# Shaping a minibinder against a DUF4377 protein

The starting design is a 68-residue minibinder with three helices, modelled against a DUF4377 domain-containing protein from Erythrobacter aureus. It rests on a target surface made mostly of loops.

Target sequence: MVLLAGCADSTTGSPPQVSLDAIPLDLLETFEGCRLRGGAVSEGYPSTCLWGGKNFRRDEANGTVGDMRVILFDIAPQTASCDFGHGPVQSCLIVNGGLFYDTIKGYSHREGQGAVIAVRRTQICDPAEINSCPADAGIFRFEFVETYMTHR

Starting design: GDSHFFEGFSMSINEIFLEAEKLLREVKNEEVREMIIQFLEGFDFMRYRIIIRRYEEIMEAVEEDENQ

The two are predicted to dock like this:
Amino acid sequence: MVLLAGCADSTTGSPPQVSLDAIPLDLLETFEGCRLRGGAVSEGYPSTCLWGGKNFRRDEANGTVGDMRVILFDIAPQTASCDFGHGPVQSCLIVNGGLFYDTIKGYSHREGQGAVIAVRRTQICDPAEINSCPADAGIFRFEFVETYMTHR
Amino acid sequence: GDSHFFEGFSMSINEIFLEAEKLLREVKNEEVREMIIQFLEGFDFMRYRIIIRRYEEIMEAVEEDENQ
């Protein structure tokens, strides 16, 4: 009993549109914004992205406890299996093309629906100090700020 | 306890990151290089336990590659 053919309006079959006007320019002029705009990501490390004649480098994780910035997360529609080394294999978000082993406080993913969001990243431990980060925490805490768009 | 630190590990997170960058400059094997790149690019997305585990896997892969 399949009734999908009767509602094939085809309005949702297109790739995500360039409705990036809602995204602040200071977020677009970053590695993440460059990648989102379809810039050319180079091989190697640190990764760079070329868009509009400008190169954007991926930020390095080196700050102090309490440092905070807002960054773009491009969250893929699908999750992927991830292995935490303990317990059962879990399902992780794919963020900016990479596995995300953490959580985004205040954000609920809808399987099959990607999103471009703003996230506040706060550094919560000192990466220069041996054993300053608890084993079950990362360098950063991530908190949802705003959704700019959804996509497939 | 309130937190669970990884006992006996002698490197800071910064030292791990810098060593991985050094290894990337030295290693020629493409599979090992890709492993290191994924680690460095995903560094902010991992918890401390995962960072240590991935680094140890990288060290094993580098040693195995050097012995060939």
């Amino acid at each position: 009993m399949v009734l999908l053919a009767g509602c094939a309006d085809s309005t949702t079959g297109s790739p995500p549109q360039v409705s990036l006007d809602a995204i602040p320019l200071d977020l677009l002029e970053t590695f993440e914004g460059c990648r989102l705009r379809g810039g050319a990501v180079s091989e190697g490390y640190p990764s760079t992205c070329l868009w509009g004649g400008k190169n954007f480098r991926r930020d390095e994780a080196n700050g102090t406890v309490g440092d905070m910035r807002v960054i773009l997360f491009d969250i893929a529609p699908q999750t992927a299996s991830c292995d935490f080394g303990h317990g059962p294999v879990q399902s992780c978000l794919i963020v900016n093309g990479g596995l995300f082993y953490d959580t985004i406080k205040g954000y609920s993913h809808r399987e099959g629906q990607g999103a471009v969001i703003a996230v506040r990243r706060t550094q919560i431990c000192d990466p220069a100090e041996i054993n300053s980060c608890p084993a079950d925490a990362g360098i950063f805490r991530f908190e949802f700020v705003e959704t700019y768009m959804t996509h497939r | 306890g309130d937190s669970h630190f990884f006992e006996g590990f002698s490197m800071s997170i910064n030292e791990i990151f810098l060593e991985a960058e050094k290894l990337l400059r030295e290693v020629k094997n493409e599979e090992v290089r890709e492993m290191i790149i994924q680690f460095l690019e995903g560094f902010d997305f991992m918890r401390y336990r995962i960072i240590i585990r991935r680094y140890e896997e990288i060290m094993e892969a580098v040693e195995e590659d050097e012995n060939q």

On the binder's first helix, I13 lies against target P127, C133 and I139, while F17, E21 and L24 gather around target Y45. At the end of the second helix, binder F45 sits among the hydrophobic target residues F73, V95 and F100, and binder D44 forms a salt bridge with target R121. The third helix touches both the target loop from C133 to A137 and the region around target F84 and Y101.

All structures and binding effects described here are computed, and only experiments could confirm them. Each design is made from, and compared with, the best one so far, called the baseline.

## The target loops around P127 and D136

The first design sets S3I and S12H against the starting baseline, and the predicted advantage in binding goes to the baseline. Both replacements lie in the binder's opening loop. S3 touches target P134, whereas I3 finds no lasting partner. H12 keeps serine's contacts with target A128 and I130, hydrogen bonds to their backbones and reaches target E129, but neighboring binder I13 loses target I139. The new hydrogen bonds may not repay the lost packing, and neither replacement is kept.

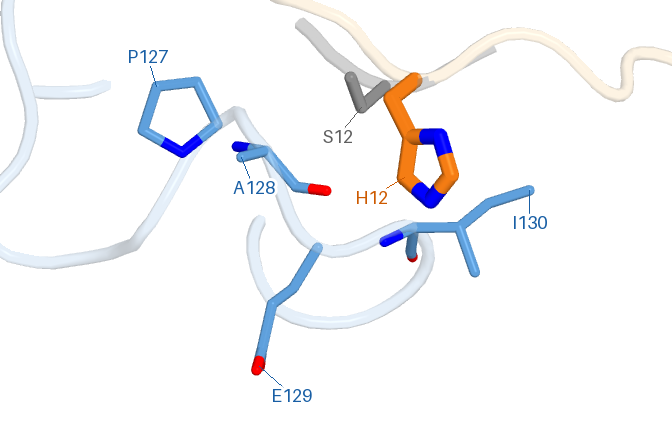
S12H beside target A128, E129 and I130, with the old side chain gray, the new one orange and target residues blue. Each close-up shows one of several predicted models, with close polar atoms joined by dashes; the text goes by what most predictions agree on, which may be fewer bonds.

The next design carries N14K, G42F and R47T, and its predicted affinity goes up. On the first helix, K14 keeps the backbone hydrogen bond to target P127 and adds contact with target A128. On the second, F42 lies against target G97 and G98, where binder glycine had no steady contact. Glycines leave their backbone exposed, which plausibly suits a flat ring. In the following loop, T47 stays against target D136 and A137 but gives up arginine's bonds to target Y101 and D102. The contributions cannot be separated, and all three replacements enter the baseline.

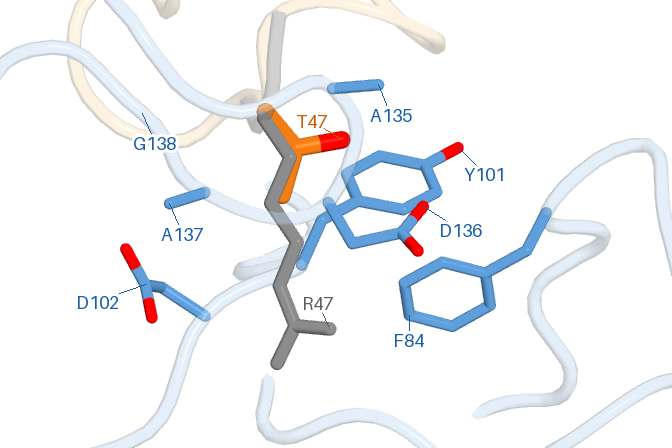
R47T with target Y101, D102, D136 and A137.

## The hydrophobic patch and target Y101

Introducing I13W, E21A and F45V into the binder greatly decreases its predicted affinity. W13 loses isoleucine's hold on target P127, C133 and I139, A21 no longer reaches target Y45, and V45 leaves the patch of target F73, V95 and F100. The whole binder shifts. Tryptophan may be too bulky for its site and valine too short, but with several sites disturbed, no single cause stands out. The baseline stays.

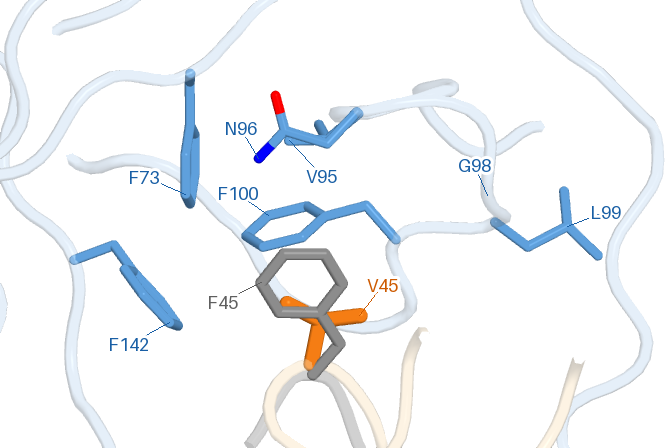
F45V among target F73, V95 and F100.

All told, the I37T, F42N and F45M variant is predicted to bind far more weakly, and it is set aside. All three positions lie on the second helix. T37 sits closer to target G44, but N42 only grazes target G98, where the ring covered the glycine pair. M45 keeps the same partners as phenylalanine. Losing the two aromatic rings is a likely cost, since a flexible chain can touch the same residues without filling the space as well.

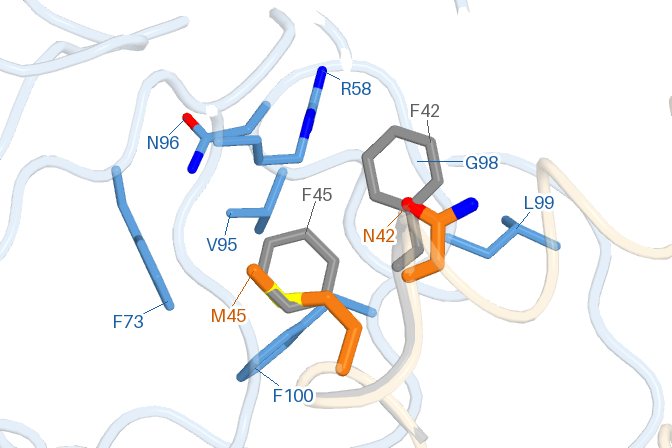
F45M and F42N with target F73, V95, G98 and F100.

In the L24K and R54I variant, the modelled interaction is greatly weakened. In the baseline, L24 on the first helix rests on target Y45, and R54 on the third hydrogen bonds to target Y101. The replacements put a charge at a hydrophobic contact and remove a hydrogen bond donor. The variant cannot be placed reliably on the target, so contacts cannot show which matters, and neither is kept.

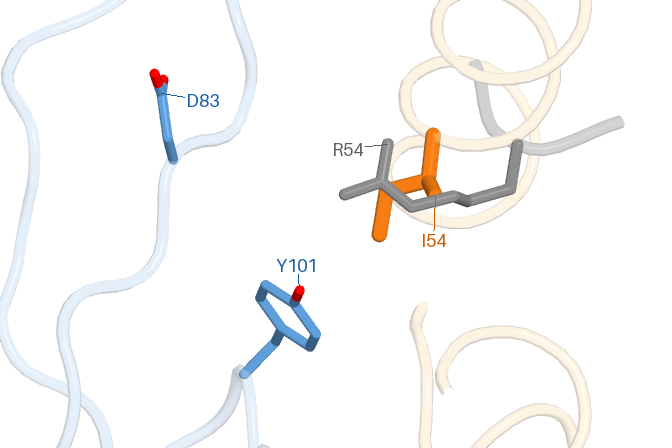
R54I near target D83 and Y101.

When F45M and M46I are compared with the baseline, predicted binding favors the baseline by a wide margin. M45 retains target V95, F100 and the backbone hydrogen bond to target Y101, but loses target F73. In the adjoining loop, I46 touches target Y101 as methionine does. Incomplete filling of the patch may be responsible, although the branched isoleucine could also strain the loop. New contacts from binder E41 to target P46 and S47 do not rescue the design.

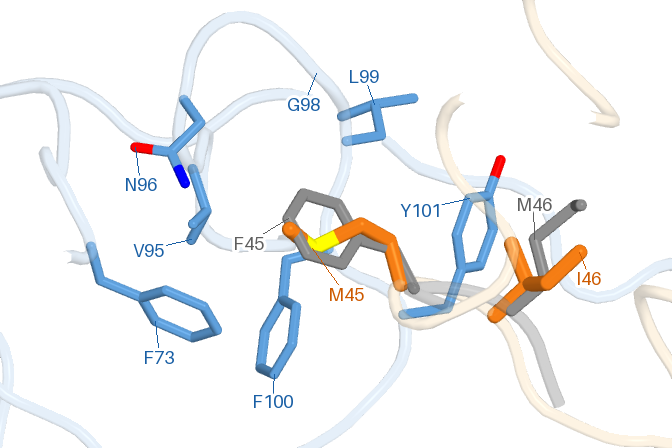
F45M and M46I with target F73, V95, F100 and Y101.

## Around target I139, Y45 and Y101

With I13L and F43A, predicted affinity rises. L13 keeps isoleucine's partners, target P127, C133 and I139, while A43 on the second helix gives up the ring's contact with target I139. The surroundings rearrange: binder F17 now reaches target I139, and at target Y45, binder L18 gains contact and E21 bonds to the backbone as binder L24 and L40 withdraw. Removing a bulky ring or moving a side-chain branch may let the first helix settle more comfortably. Both replacements join the baseline.

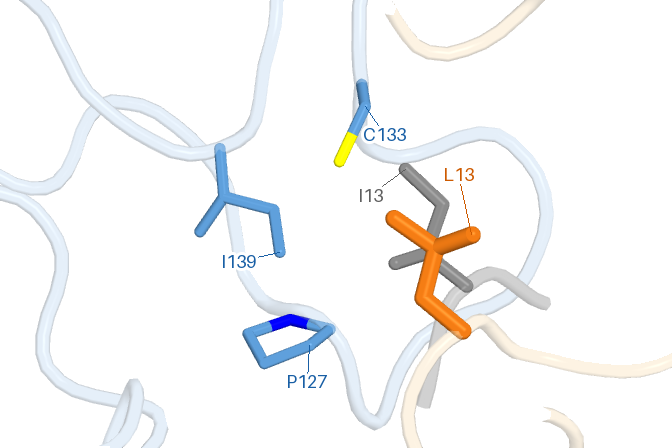
I13L beside target P127, C133 and I139.

Introducing M46I and I50L decreases the binder's computed affinity, so neither is retained. I46 still touches target Y101, and L50 on the third helix still lies against target F84 and Y101. Binder Y48 and I51 even gain contacts, with target P134 and I139 respectively. The contacts do not explain the loss, though this is the second unfavorable design containing M46I.

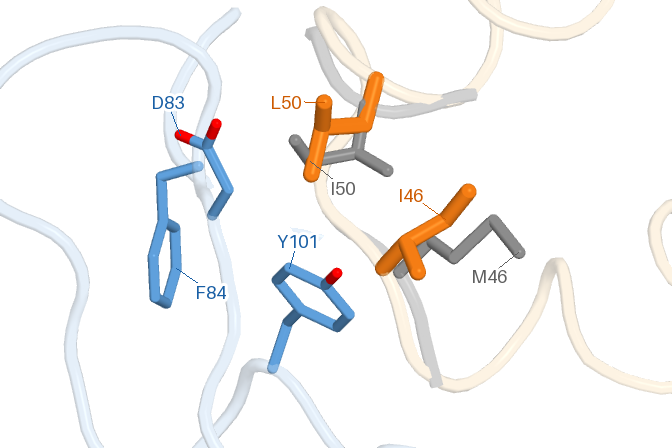
I50L and M46I with target F84 and Y101.

Overall, the F17N and L18V variant is expected to bind more weakly, leaving the baseline in place. On the first helix, F17 spans target Y45 and I139, and L18 also leans on that tyrosine. The small, polar N17 only brushes target Y45, and the shorter V18 has no steady contact. The likely cost is the loss of hydrophobic cover over this part of the target.

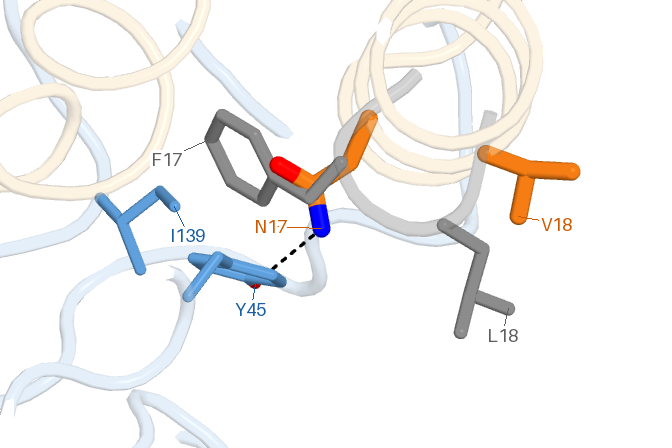
F17N and L18V with target Y45 and I139.

In the M11Y and R54K variant, the predicted interaction is preserved at about the same strength. Binder loop position 11 only skims target I130 with either side chain. K54 loses arginine's hydrogen bond to target Y101, suggesting that this bond is dispensable. Contacts from binder F17, L18 and E21 to target Y45 also lapse, so the previous design's loss may involve more than that tyrosine. The baseline is unchanged.

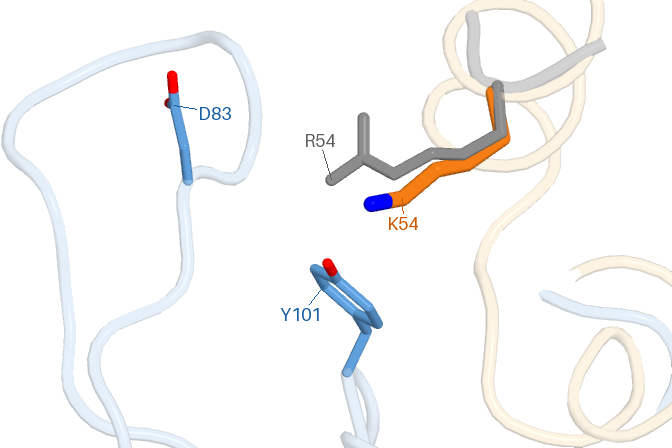
R54K near target D83 and Y101.

## The target surface along the second helix

S10R and D44E against the baseline give a tie in predicted binding, and the pair is not adopted. In the opening loop, R10 is as marginal to target I130 as serine is. E44 preserves aspartate's salt bridge with target R121 and its contact with target F140, while exchanging one nearby negative charge, target E60, for another, target E32. The site appears to accept either length of acidic side chain.

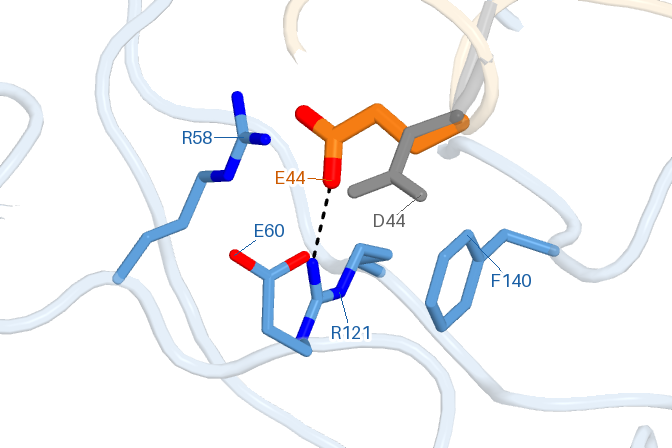
D44E with target E60, R121 and F140.

For L13I and F42Q, predicted affinity goes down, and the baseline stands. F42 now covers target N96, G97 and G98, whereas Q42 makes only glancing contact with target G98 and L99. Restoring I13 keeps that position's partners, but the recently gained contacts of binder L18 and E21 with target Y45 disappear. The result fits a preference for the ring at 42, for leucine at 13, or for both.

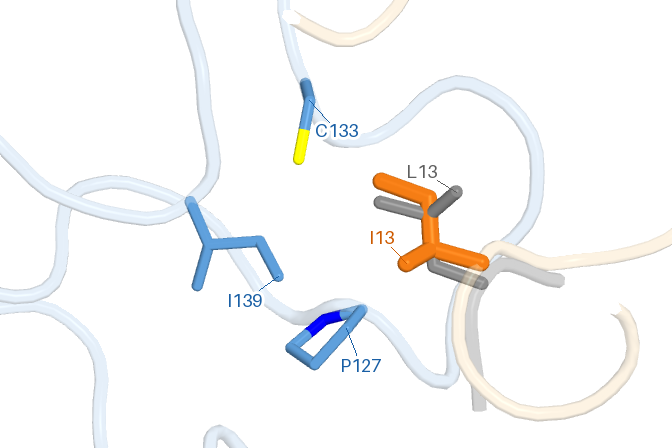
L13I beside target P127, C133 and I139.

Introducing F42Y, F45V and T47S sharply decreases predicted affinity, and all are discarded. No dependable binding arrangement emerges, so only the old contacts offer clues. Tyrosine adds a hydroxyl to the ring beside target G97 and G98, and serine removes a methyl group near target D136 and A137. Valine is the most drastic change, offering much less surface to target F73, V95 and F100. It is a plausible cause, though again not an isolated one.

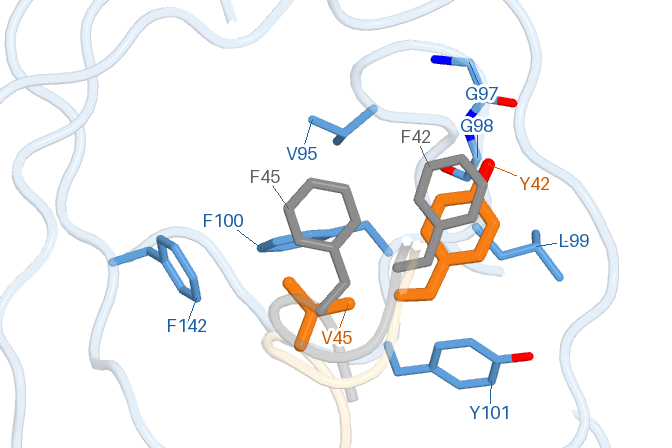
F45V and F42Y with target V95, G97, G98 and F100.

On balance, the E21K and E41Q variant is predicted to bind much as the baseline does, and does not replace it. K21 stays against target Y45 and trades a hydrogen bond to that residue's backbone for a salt bridge with target E60. On the second helix, Q41 loses the salt bridge with target R35 but also removes a negative charge beside target E43. These gains and losses may roughly cancel.

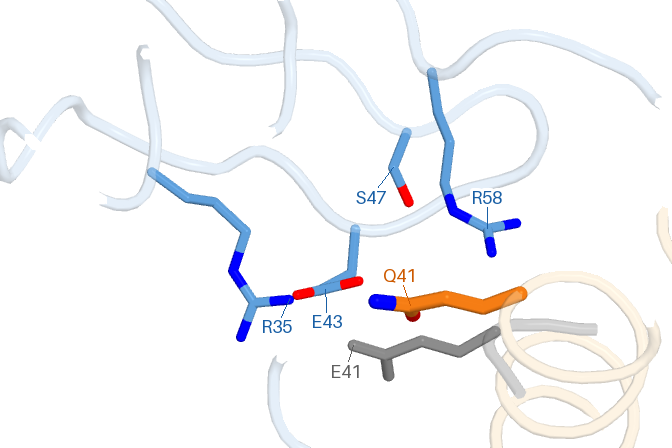
E41Q with target R35, E43 and R58.

In the E41V and D44F variant, the computed interaction is severely weakened, and the baseline remains. The original acids pair with target R35 and R121, which hydrophobic side chains cannot do. The variant's position on the target is uncertain, so its contacts are unknown. Since a design with neutral Q41 is tolerated, losing the charge at 41 seems an insufficient explanation. Lost polarity, the bulk of F44 or valine's poor fit to a helix could each contribute.

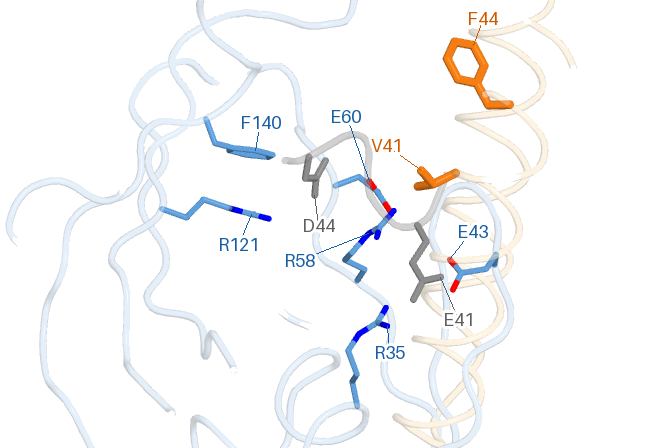
D44F and E41V, laid onto the baseline's pose, with target R35, E43, R121 and F140.

## The loops facing the third helix, and the edge at target E60

Comparing K14G, F45L and R54M with the baseline gives the predicted advantage to the baseline. G14 keeps the backbone hydrogen bond to target P127 but loses target A128, and glycine may loosen the helix. L45 retains phenylalanine's partners and adds target G98 and L99, while M54 touches target Y101 without hydrogen bonding. The loss is milder than in designs with valine or methionine at 45, so leucine may be a closer substitute, although the accompanying replacements differ.

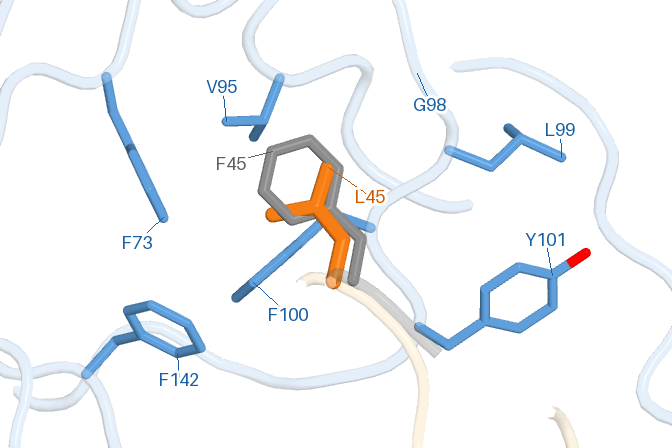
F45L among target F73, V95, G98, L99 and F100.

With F42G and Y48R, predicted affinity drops steeply, and neither is carried forward. G42 has no side chain to lay over target N96, G97 and G98. On the third helix, R48 keeps tyrosine's partners and adds a hydrogen bond to the backbone of target C133. Elsewhere, binder E41 loses its salt bridge with target R35. Removing F42 is a likely cost, consistent with earlier designs, but arginine may also be a poor substitute for the ring at 48.

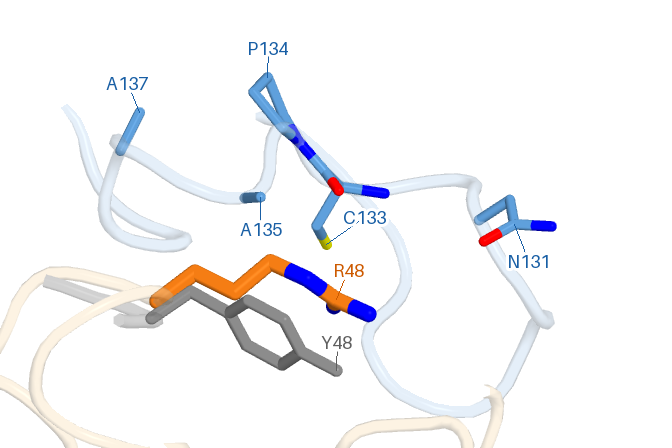
Y48R beside target C133, P134, A135 and A137.

Introducing L40S, R49M and I50W greatly lowers the expected affinity, and the baseline holds. In the baseline, binder L40 touches target G44, R49 makes a backbone hydrogen bond with target A135, and I50 fits against target F84 and Y101. Serine removes hydrophobic bulk, methionine removes a charge and tryptophan may crowd its aromatic neighbors. These remain possibilities, because the variant yields no trustworthy model of the complex.

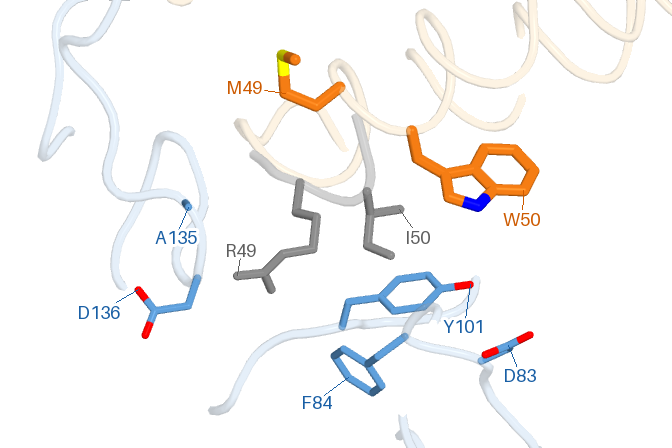
R49M and I50W, laid onto the baseline's pose, with target F84, Y101, A135 and D136.

All told, the S10R and A43K variant is predicted to bind more strongly, and it becomes the baseline. R10 still only grazes target I130. Where A43 has no steady partner, K43 lays its long side chain against target Y45 and forms a salt bridge with target E60, despite the positive charge of target R58 nearby. K43 is the likelier source of the gain, since S10R also appears in an earlier tie, but neither replacement is tested alone.

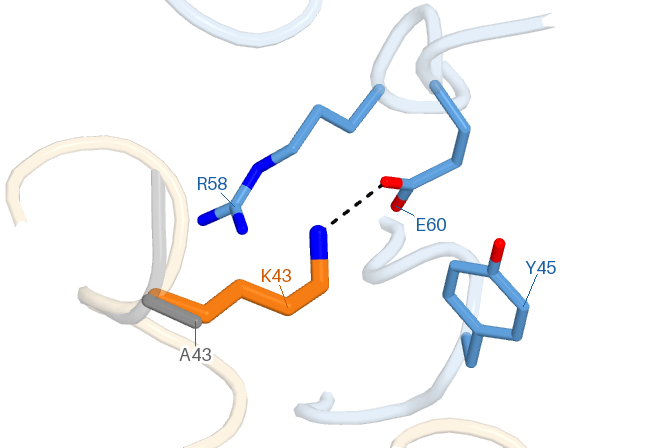
A43K with target Y45, R58 and E60.

## The interface as a whole

The best design is this last one, which is predicted to bind far better than the start. It differs from the start by S10R, I13L, N14K, G42F, F43K and R47T.

Final design: GDSHFFEGFRMSLKEIFLEAEKLLREVKNEEVREMIIQFLEFKDFMTYRIIIRRYEEIMEAVEEDENQ

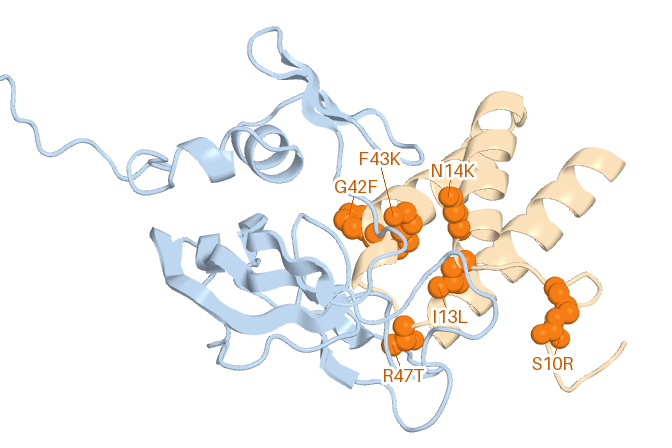
The final complex, with the target pale blue, the binder pale orange and side chains that differ from the start as orange spheres.

Because every design changes several residues, the preferences of this target are inferred from recurring patterns. The predictions most consistently favor two phenylalanines on the binder's second helix: F45 against target F73, V95 and F100, and F42 across target N96, G97 and G98. Every design that replaces either one fares worse. Around them, the favored binder has leucine at 13 beside target P127, hydrophobic residues at 17 and 18 near target I139 and Y45, tyrosine at 48 along target C133 and A135, and isoleucine at 50 against target F84 and Y101.

At the polar edge, the predictions favor lysine at binder position 43, within reach of target Y45 and E60, and accept either acid at 44. Binder positions 10, 11, 21, 41 and 54 tolerate some polar alternatives. The changes to avoid, on these predictions, are shrinking the rings at 42 and 45, making 41 and 44 hydrophobic together, and placing tryptophan at 13 or 50, which appears only in designs that fare far worse.